Client: The target is a NIPSNAP domain-containing protein from a Flavobacteriales bacterium.

Target sequence: MKKLKIFALSTVLAAACATSNSAVAQEQAEVSYIAQTTSQFVMPEGTTRAEVQKTFQEYYDKVIAKSTLVKHYSMYIHAWGSLGASYVTTMEFEKWEDLGKFNEEFEELAKAAWPDETARKAFFKKLGSYSDPHHSDEIFTVMNSMRK

Starting minibinder: SLPAVGRFFQDALHNEPSLLSAVESTLEFVKRSPDLSDLDAERAFDVIEMYIKSAASGYGPGYAGLDQSEENIAGARALLDRYRAEHRAEVARR

Predicted starting complex, target first:
């Protein structure tokens, strides 16, 4: 599963628009589910923070923002505490089953965004180079009645 | 419980030599969990499947020291399919 890092402003705007249309058409479920990944930043030699940010933004714009299964996405950059130079990504799904269905949606979106296999593999290799492969994953149940 | 299976699987992914062995040990843990509901067993299978598919895609970061070769992925998928089928057959008998 790919992990993304993005500034909060871009993510909030895109997620809010998509979520409002769905909520009116469906009675909101009592719970939803968040897939959370915590990763450690790596800065490859010769890389700038601007380049890293741009790469994560491109992944968000071309894949996450187009997903019909990911209802809300956030990327948190660690500012203070015990996590060190880390970031956290969250993807929220309405149904448990959507966690696995996203694997297939991701493949389709990635192929649409980068039709050339060589370019696609190069992009995800570059994106992956910005984090240590050691990471932790969690799934949380969201109590939808306690949203603000 | 489902959180206990999740913890077991995360530990297995970090400590086992291969995806196949991590998946096998977790599926055995699910099977030996008498208080795990039929729904939570299916949910555990779904998450395990998600990890197998992610490894097959080749786009994920992987796990340090974990063998995710094509053979281990195929073996893990075959094991999952068998355990899920056996679970569903047992549920149907009840």
């Amino acid at each position: 599963m790919k992990k993304l890092k993005i500034f909060a402003l871009s993510t909030v705007l895109a997620a809010a628009c998509a979520t409002s249309n769905s909520a009116v058409a469906q009675e909101q479920a009592e719970v939803s589910y968040i897939a959370q990944t915590t990763s450690q930043f790596v800065m490859p030699e010769g890389t700038t923070r601007a380049e890293v940010q741009k790469t994560f933004q491109e992944y968000y714009d071309k894949v996450i923002a187009k997903s019909t299964l990911v209802k809300h996405y956030s990327m948190y950059i660690h500012a203070w505490g015990s996590l060190g130079a880390s970031y956290v990504t969250t993807m929220e799904f309405e149904k448990w089953e959507d966690l696995g269905k996203f694997n297939e949606e991701f493949e389709e979106l990635a192929k649409a965004a980068w039709p050339d296999e060589t370019a696609r593999k190069a992009f995800f290799k570059k994106l992956g180079s910005y984090s240590d492969p050691h990471h932790s994953d969690e799934i949380f149940t969201v109590m939808n009645s306690m949203r603000k | 419980s489902l959180p206990a299976v999740g913890r077991f699987f995360q530990d297995a992914l970090h400590n086992e030599p291969s995806l196949l062995s991590a998946v096998e040990s977790t599926l055995e843990f699910v099977k030996r969990s008498p208080d795990l509901s039929d729904l939570d067993a299916e949910r555990a299978f779904d998450v395990i499947e998600m990890y197998i598919k992610s490894a097959a895609s080749g786009y994920g970061p992987g796990y340090a020291g974990l063998d995710q070769s094509e053979e281990n992925i195929a073996g893990a998928r075959a094991l999952l399919d068998r355990y899920r089928a056996e679970h569903r057959a047992e549920v149907a008998r009840r």

Consultant: All structures and binding changes here are computed predictions, not measurements.

Client: What happens when the binder's helix 3 takes valine 47 to alanine?

Consultant: The variant underperforms the starting design in silico by a wide margin. Val47 rests against the target's Trp96 and Ile139, which alanine hardly reaches. The binder shifts, and its Tyr51 loses a hydrogen bond to target Asp137. This hydrophobic patch probably needs valine's extra bulk.

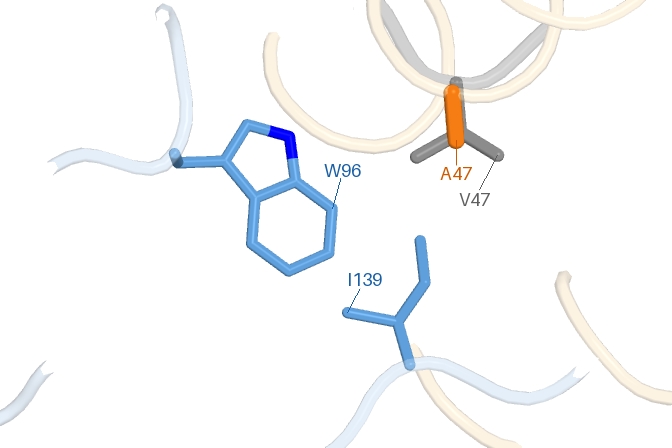
Valine 47 to alanine beside target Trp96 and Ile139, with the old side chain gray, the new one orange and target residues blue. Here and below, any dashes link polar atoms that lie close in one sampled model; only those that persist from model to model count as bonds in the text.

Client: What about arginine 43 to methionine in helix 3, with glycine 60 to alanine in a loop?

Consultant: This pair underperforms in silico. Met43 still lies against target Trp96, but the hydrogen bonds to Trp96 and Tyr33 are gone. The binder moves, and Ala60 grazes target Ile6. Losing arginine's polar group may matter, though the mutations aren't separated here.

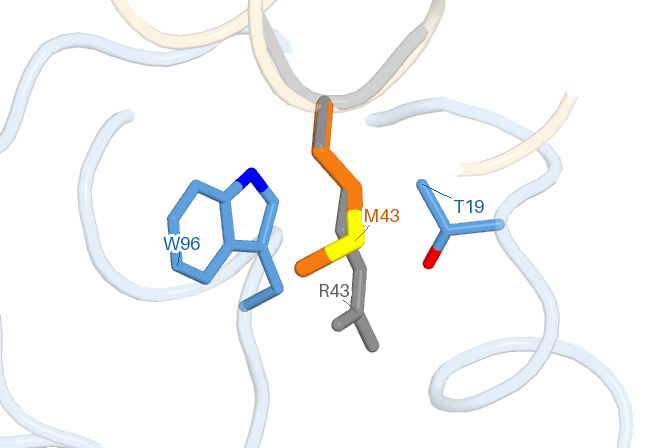
Arginine 43 to methionine near target Thr19 and Trp96, with the old binder laid onto the new pose.

Client: And tyrosine 63 to tryptophan, in the binder's loop?

Consultant: It comes out about level in silico and isn't kept. Tyrosine hydrogen-bonds to the target's His135 and Asp137, whereas tryptophan simply leans on them in an adjusted pose. The broader ring may make up for the missing hydroxyl.

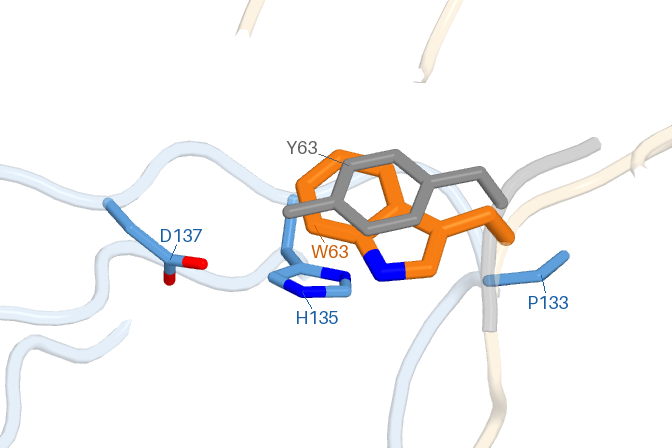
Tyrosine 63 to tryptophan, with target Pro133, His135 and Asp137.

Client: How does tyrosine 51 to valine in helix 3 fare alongside tyrosine 59 to lysine in the loop?

Consultant: In silico, it underperforms heavily. Position 51 leaves target Asp137 for Val12. Lys59 forms a salt bridge with target Glu107, but gives up tyrosine's packing against Phe106, Arg120 and Phe124 and its hydrogen bond to Arg120. As the binder shifts, its Leu2, His14 and Val47 also lose contacts. Either missing ring could be responsible.

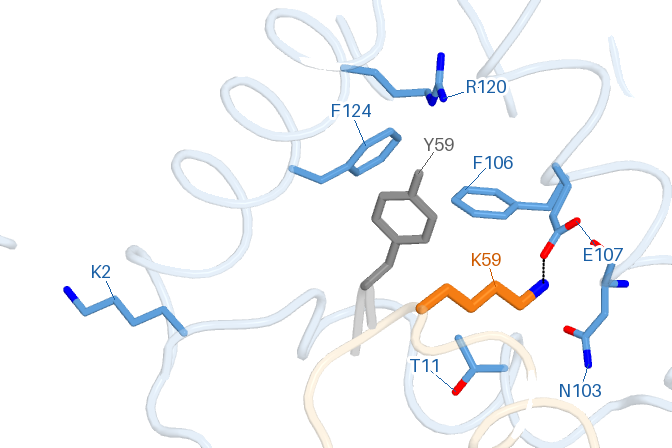
Tyrosine 59 to lysine, with target residues including Phe106, Glu107, Arg120 and Phe124.

Client: What does a charge reversal in helix 3 do, lysine 53 to glutamate?

Consultant: Performance in silico is essentially unchanged, so the starting design remains the running best. The salt bridge to target Glu104 disappears and contact with Asn103 becomes marginal, while the backbone of binder Met50 gains a hydrogen bond to Asn103. That salt bridge seems dispensable.

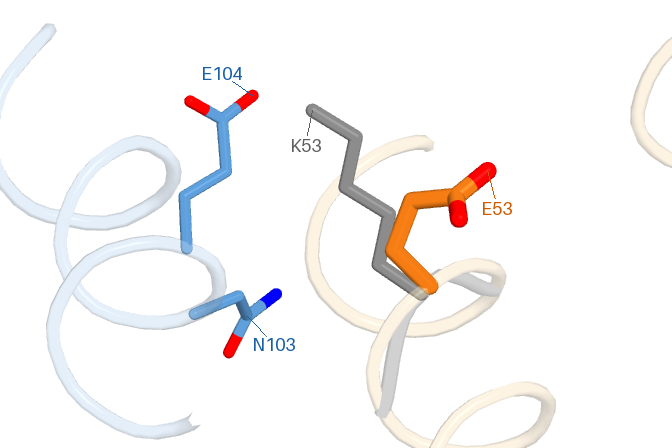
Lysine 53 to glutamate, with target Asn103 and Glu104.

Client: Suppose the only mutation is tyrosine 51 to phenylalanine?

Consultant: That roughly ties the running best in silico and isn't adopted. The ring still meets target Asp137 but cannot hydrogen-bond to it. Binder Tyr63 loses its bond to target His135, while binder Gln10, Gly62 and Ala64 find new contacts. These may compensate, leaving the hydroxyl at 51 optional.

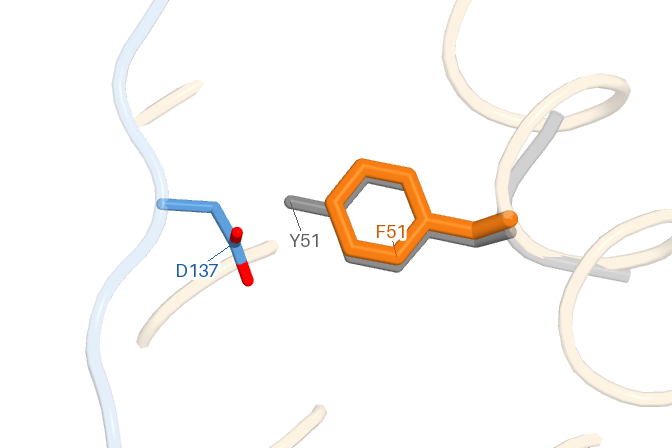
Tyrosine 51 to phenylalanine beside target Asp137.

Client: How about serine 54 to histidine, also in helix 3?

Consultant: Histidine underperforms in silico. Serine only brushes target Asn103, and the new ring meets target Val12 in a shifted pose. It may be too bulky for the original arrangement, but the contacts give no clear explanation.

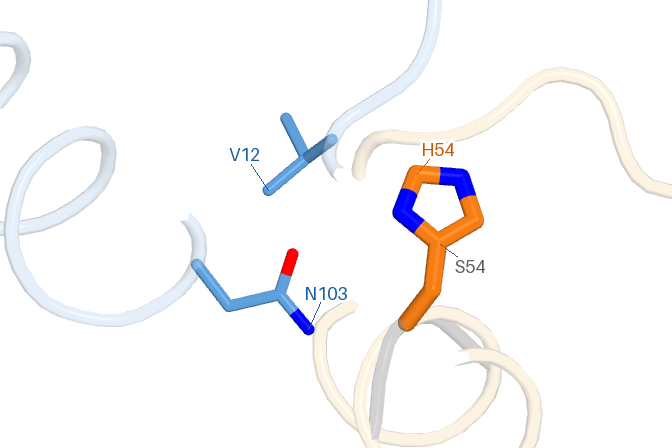
Serine 54 to histidine with target Val12 and Asn103, the old binder overlaid on the new pose.

Client: What comes of histidine 14 to tyrosine in helix 1, plus methionine 50 to tyrosine in helix 3?

Consultant: Together they underperform in silico. Tyr14 preserves histidine's contacts with target His134 and the backbone of His135. Tyr50 stays on target Leu99 and trades Gly100 for Asn103. Binder Ser54 gains a hydrogen bond to Asn103, while binder Tyr63 loses its bond to His135. These exchanges don't single out a cause.

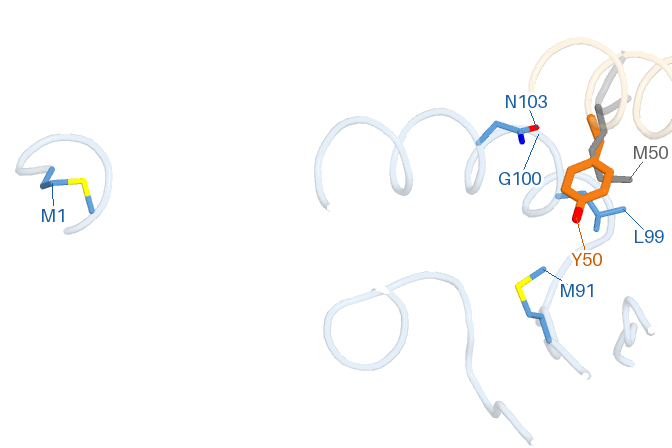
Methionine 50 to tyrosine, with target residues including Met91, Leu99, Gly100 and Asn103.

Client: And arginine 43 to leucine by itself?

Consultant: The variant underperforms the running best in silico. Leucine retains the packing and backbone hydrogen bond with target Trp96, but not the bond to Tyr33. Methionine also lacks that bond, which suggests that arginine's polar tip supplies something a hydrophobic chain cannot.

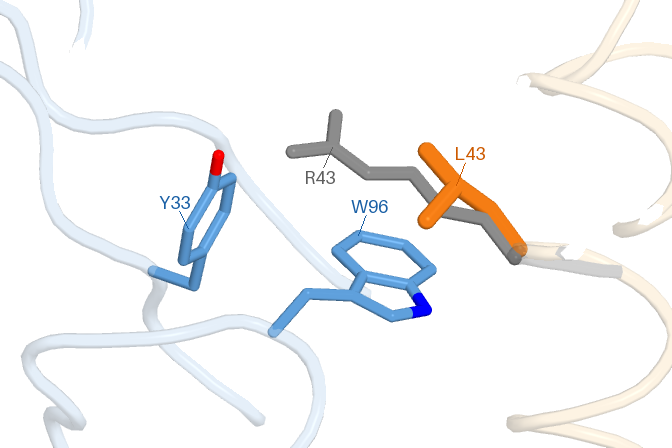
Arginine 43 to leucine, with target Tyr33 and Trp96.

Client: In helix 1, what is the effect of leucine 2 to histidine?

Consultant: It underperforms in silico. Leucine sits against target Trp96, while histidine finds no lasting partner. The binder shifts, its Asp46 gains a hydrogen bond to Trp96, and its Val47 comes away from target Ile139. A more polar ring is probably a poor substitute for leucine's hydrophobic cover.

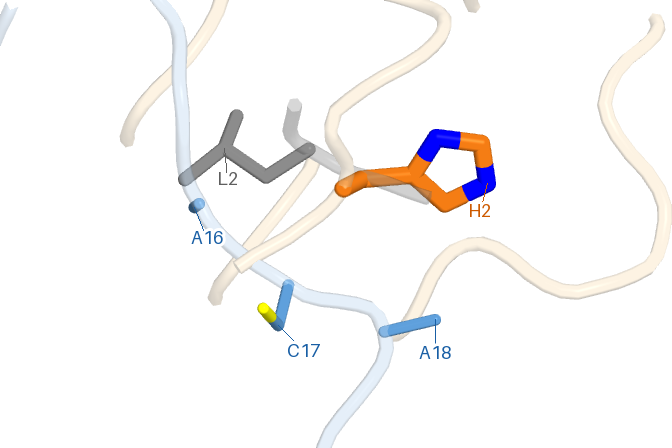
Leucine 2 to histidine with target Ala16, Cys17 and Ala18, the old binder superimposed on the new pose.

Client: What if helix 3 carries both tyrosine 51 to lysine and lysine 53 to valine?

Consultant: This variant outperforms the starting design in silico and becomes the running best. Lys51 replaces tyrosine's hydrogen bond to target Asp137 with a salt bridge. Val53 gives up the bridge to target Glu104, keeps contact with Asn103, and settles against Phe106 and Glu107. A positive charge plausibly suits the aspartate, and a nonpolar side chain the phenylalanine. However, the binder docks differently, and neither mutation can be credited alone.

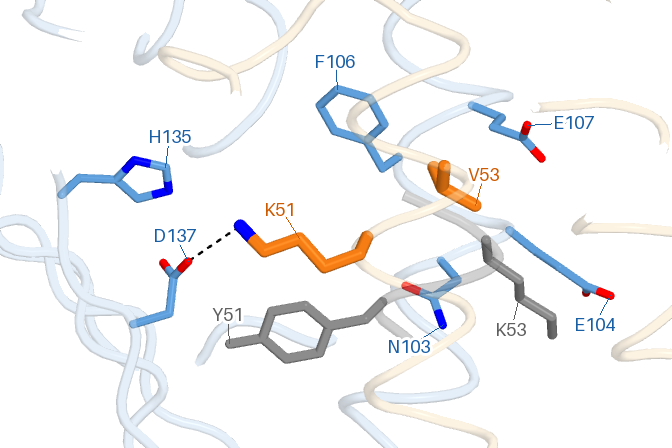
Tyrosine 51 to lysine and lysine 53 to valine, with target residues including Asn103, Phe106, Glu107 and Asp137.

Client: With those carried forward, how does tyrosine 59 to valine do?

Consultant: It underperforms the new running best sharply in silico. In this pose, the binder's Tyr59 nestles against target Phe106, Phe124, Leu127 and the target's own Tyr59. Valine reaches only the phenylalanines, and binder Asp46 and Glu49 lose hydrogen bonds to target Asn103. A small hydrophobic side chain apparently cannot cover this largely aromatic surface.

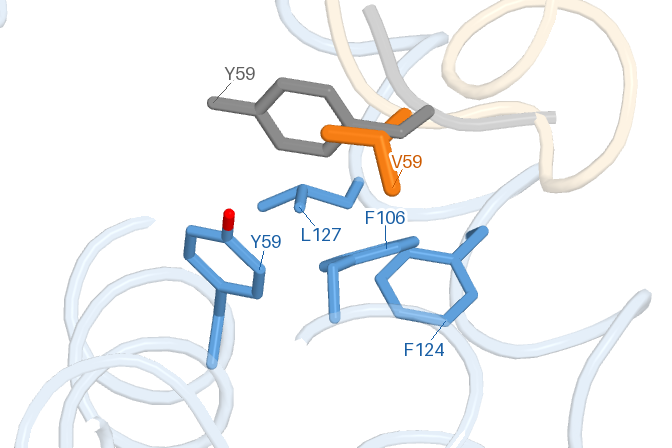
Binder tyrosine 59 to valine, with target Tyr59, Phe106, Phe124 and Leu127.

Client: What about methionine 50 to arginine in helix 3?

Consultant: Arginine outperforms methionine in silico, and joins Lys51 and Val53 in the running best. Methionine presses on target Leu99, whereas arginine only skims Ala35, Met91, Phe93, Leu99, Phe102 and Asn103. Binder Tyr59 loses its packing with target Phe106, and binder Tyr63 its hydrogen bond to His135. Longer reach might help, but no salt bridge appears, and these light contacts don't readily explain the gain.

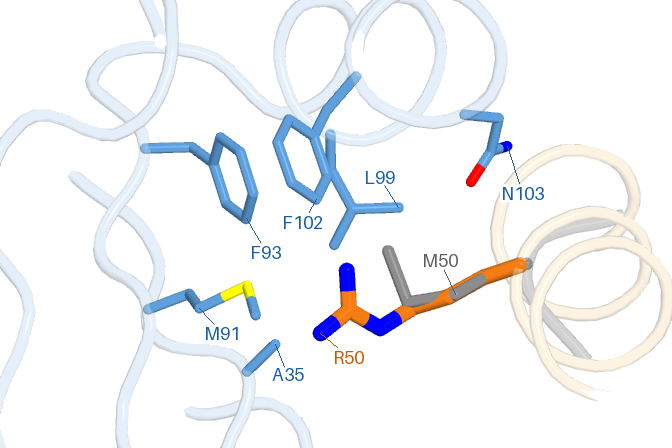
Methionine 50 to arginine, with target Ala35, Met91, Phe93, Leu99, Phe102 and Asn103.

Client: Further along that helix, what does serine 57 to asparagine give?

Consultant: A variant that underperforms in silico. Serine fits against the target's Phe106 and Phe124, while asparagine keeps only Phe106. The larger polar amide probably sits less comfortably beside those rings.

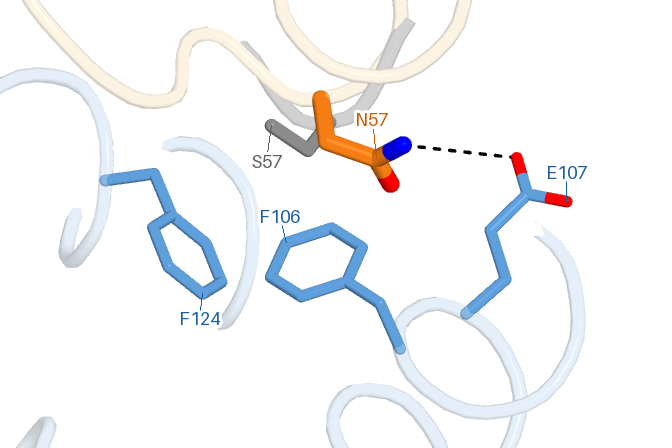
Serine 57 to asparagine, with target Phe106, Glu107 and Phe124.

Client: And leucine 2 to alanine in helix 1?

Consultant: In silico, alanine underperforms by a long way. It loses hold of target Trp96, and binder Arg43 loses its backbone hydrogen bond to that residue, although binder Asp46 gains a bond there. Taken with the histidine variant, this suggests that Trp96 needs a sizeable hydrophobic neighbor.

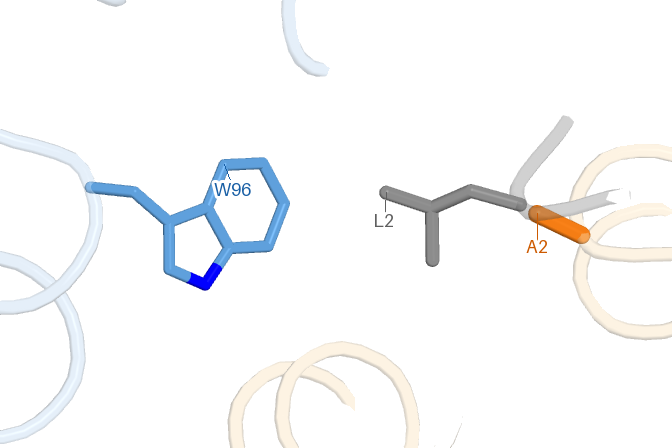
Leucine 2 to alanine beside target Trp96.

Client: How does tyrosine 59 to leucine in the loop fare with glutamate 70 to histidine in helix 4?

Consultant: The combination underperforms the running best in silico. Leu59 keeps target Phe124 but not Leu127, and His70 loses glutamate's salt bridge to target Lys121. Binder Ser57 also slips off Phe124. This fits a preference for a large ring at 59, but the lost charge pair could equally be the cause.

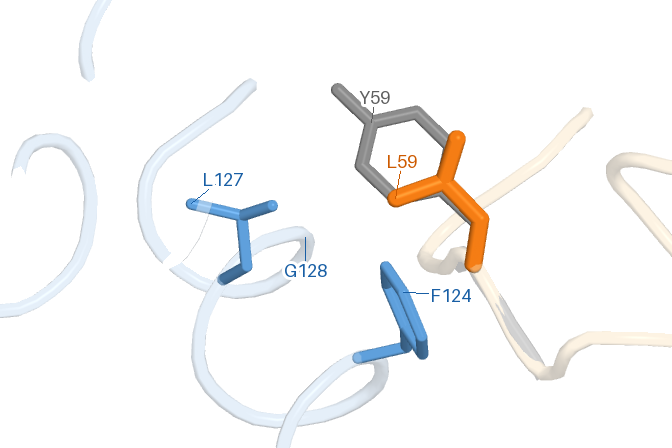
Tyrosine 59 to leucine, with target Phe124, Leu127 and Gly128.

Client: Which design is best overall?

Consultant: The one combining methionine 50 to arginine, tyrosine 51 to lysine and lysine 53 to valine. It far outperforms the starting design in silico, and its interface is predicted with confidence.

Its sequence: SLPAVGRFFQDALHNEPSLLSAVESTLEFVKRSPDLSDLDAERAFDVIERKIVSAASGYGPGYAGLDQSEENIAGARALLDRYRAEHRAEVARR

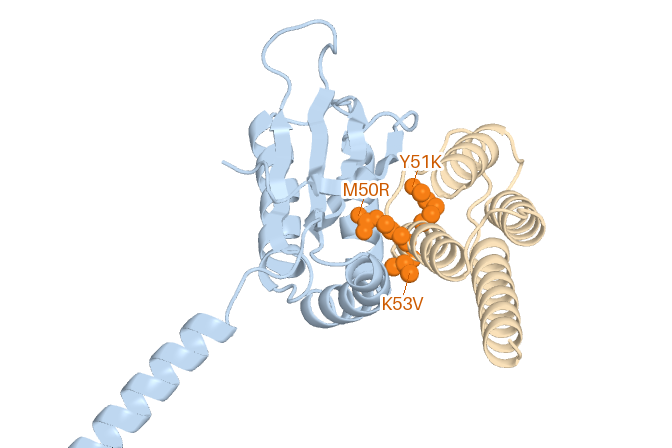
The whole final complex, with the target pale blue, the binder pale orange and side chains that differ from the start as orange spheres.

Client: So what does this target want from a binder?

Consultant: The predictions favor well-covered hydrophobic patches with polar partners around them. Target Trp96 is best served by binder Leu2 and Val47, the latter also meeting Ile139, with Arg43 hydrogen-bonding to target Tyr33. The target's Phe106, Phe124 and Leu127 surface favors a large aromatic at binder position 59 and a small residue at 57.

Lysine at 51, facing target Asp137, and valine at 53, facing Phe106, are favored as a pair. Arginine is preferred at 50 for unclear reasons, and 63 accepts tyrosine or tryptophan. Binder Glu70 and Arg77 form modelled salt bridges with target Lys121 and Glu107, though no variant isolates their value.

The predictions argue against shrinking binder positions 2, 47 or 59, placing histidine at 2 or 54, making 43 purely hydrophobic, or enlarging 57 to asparagine.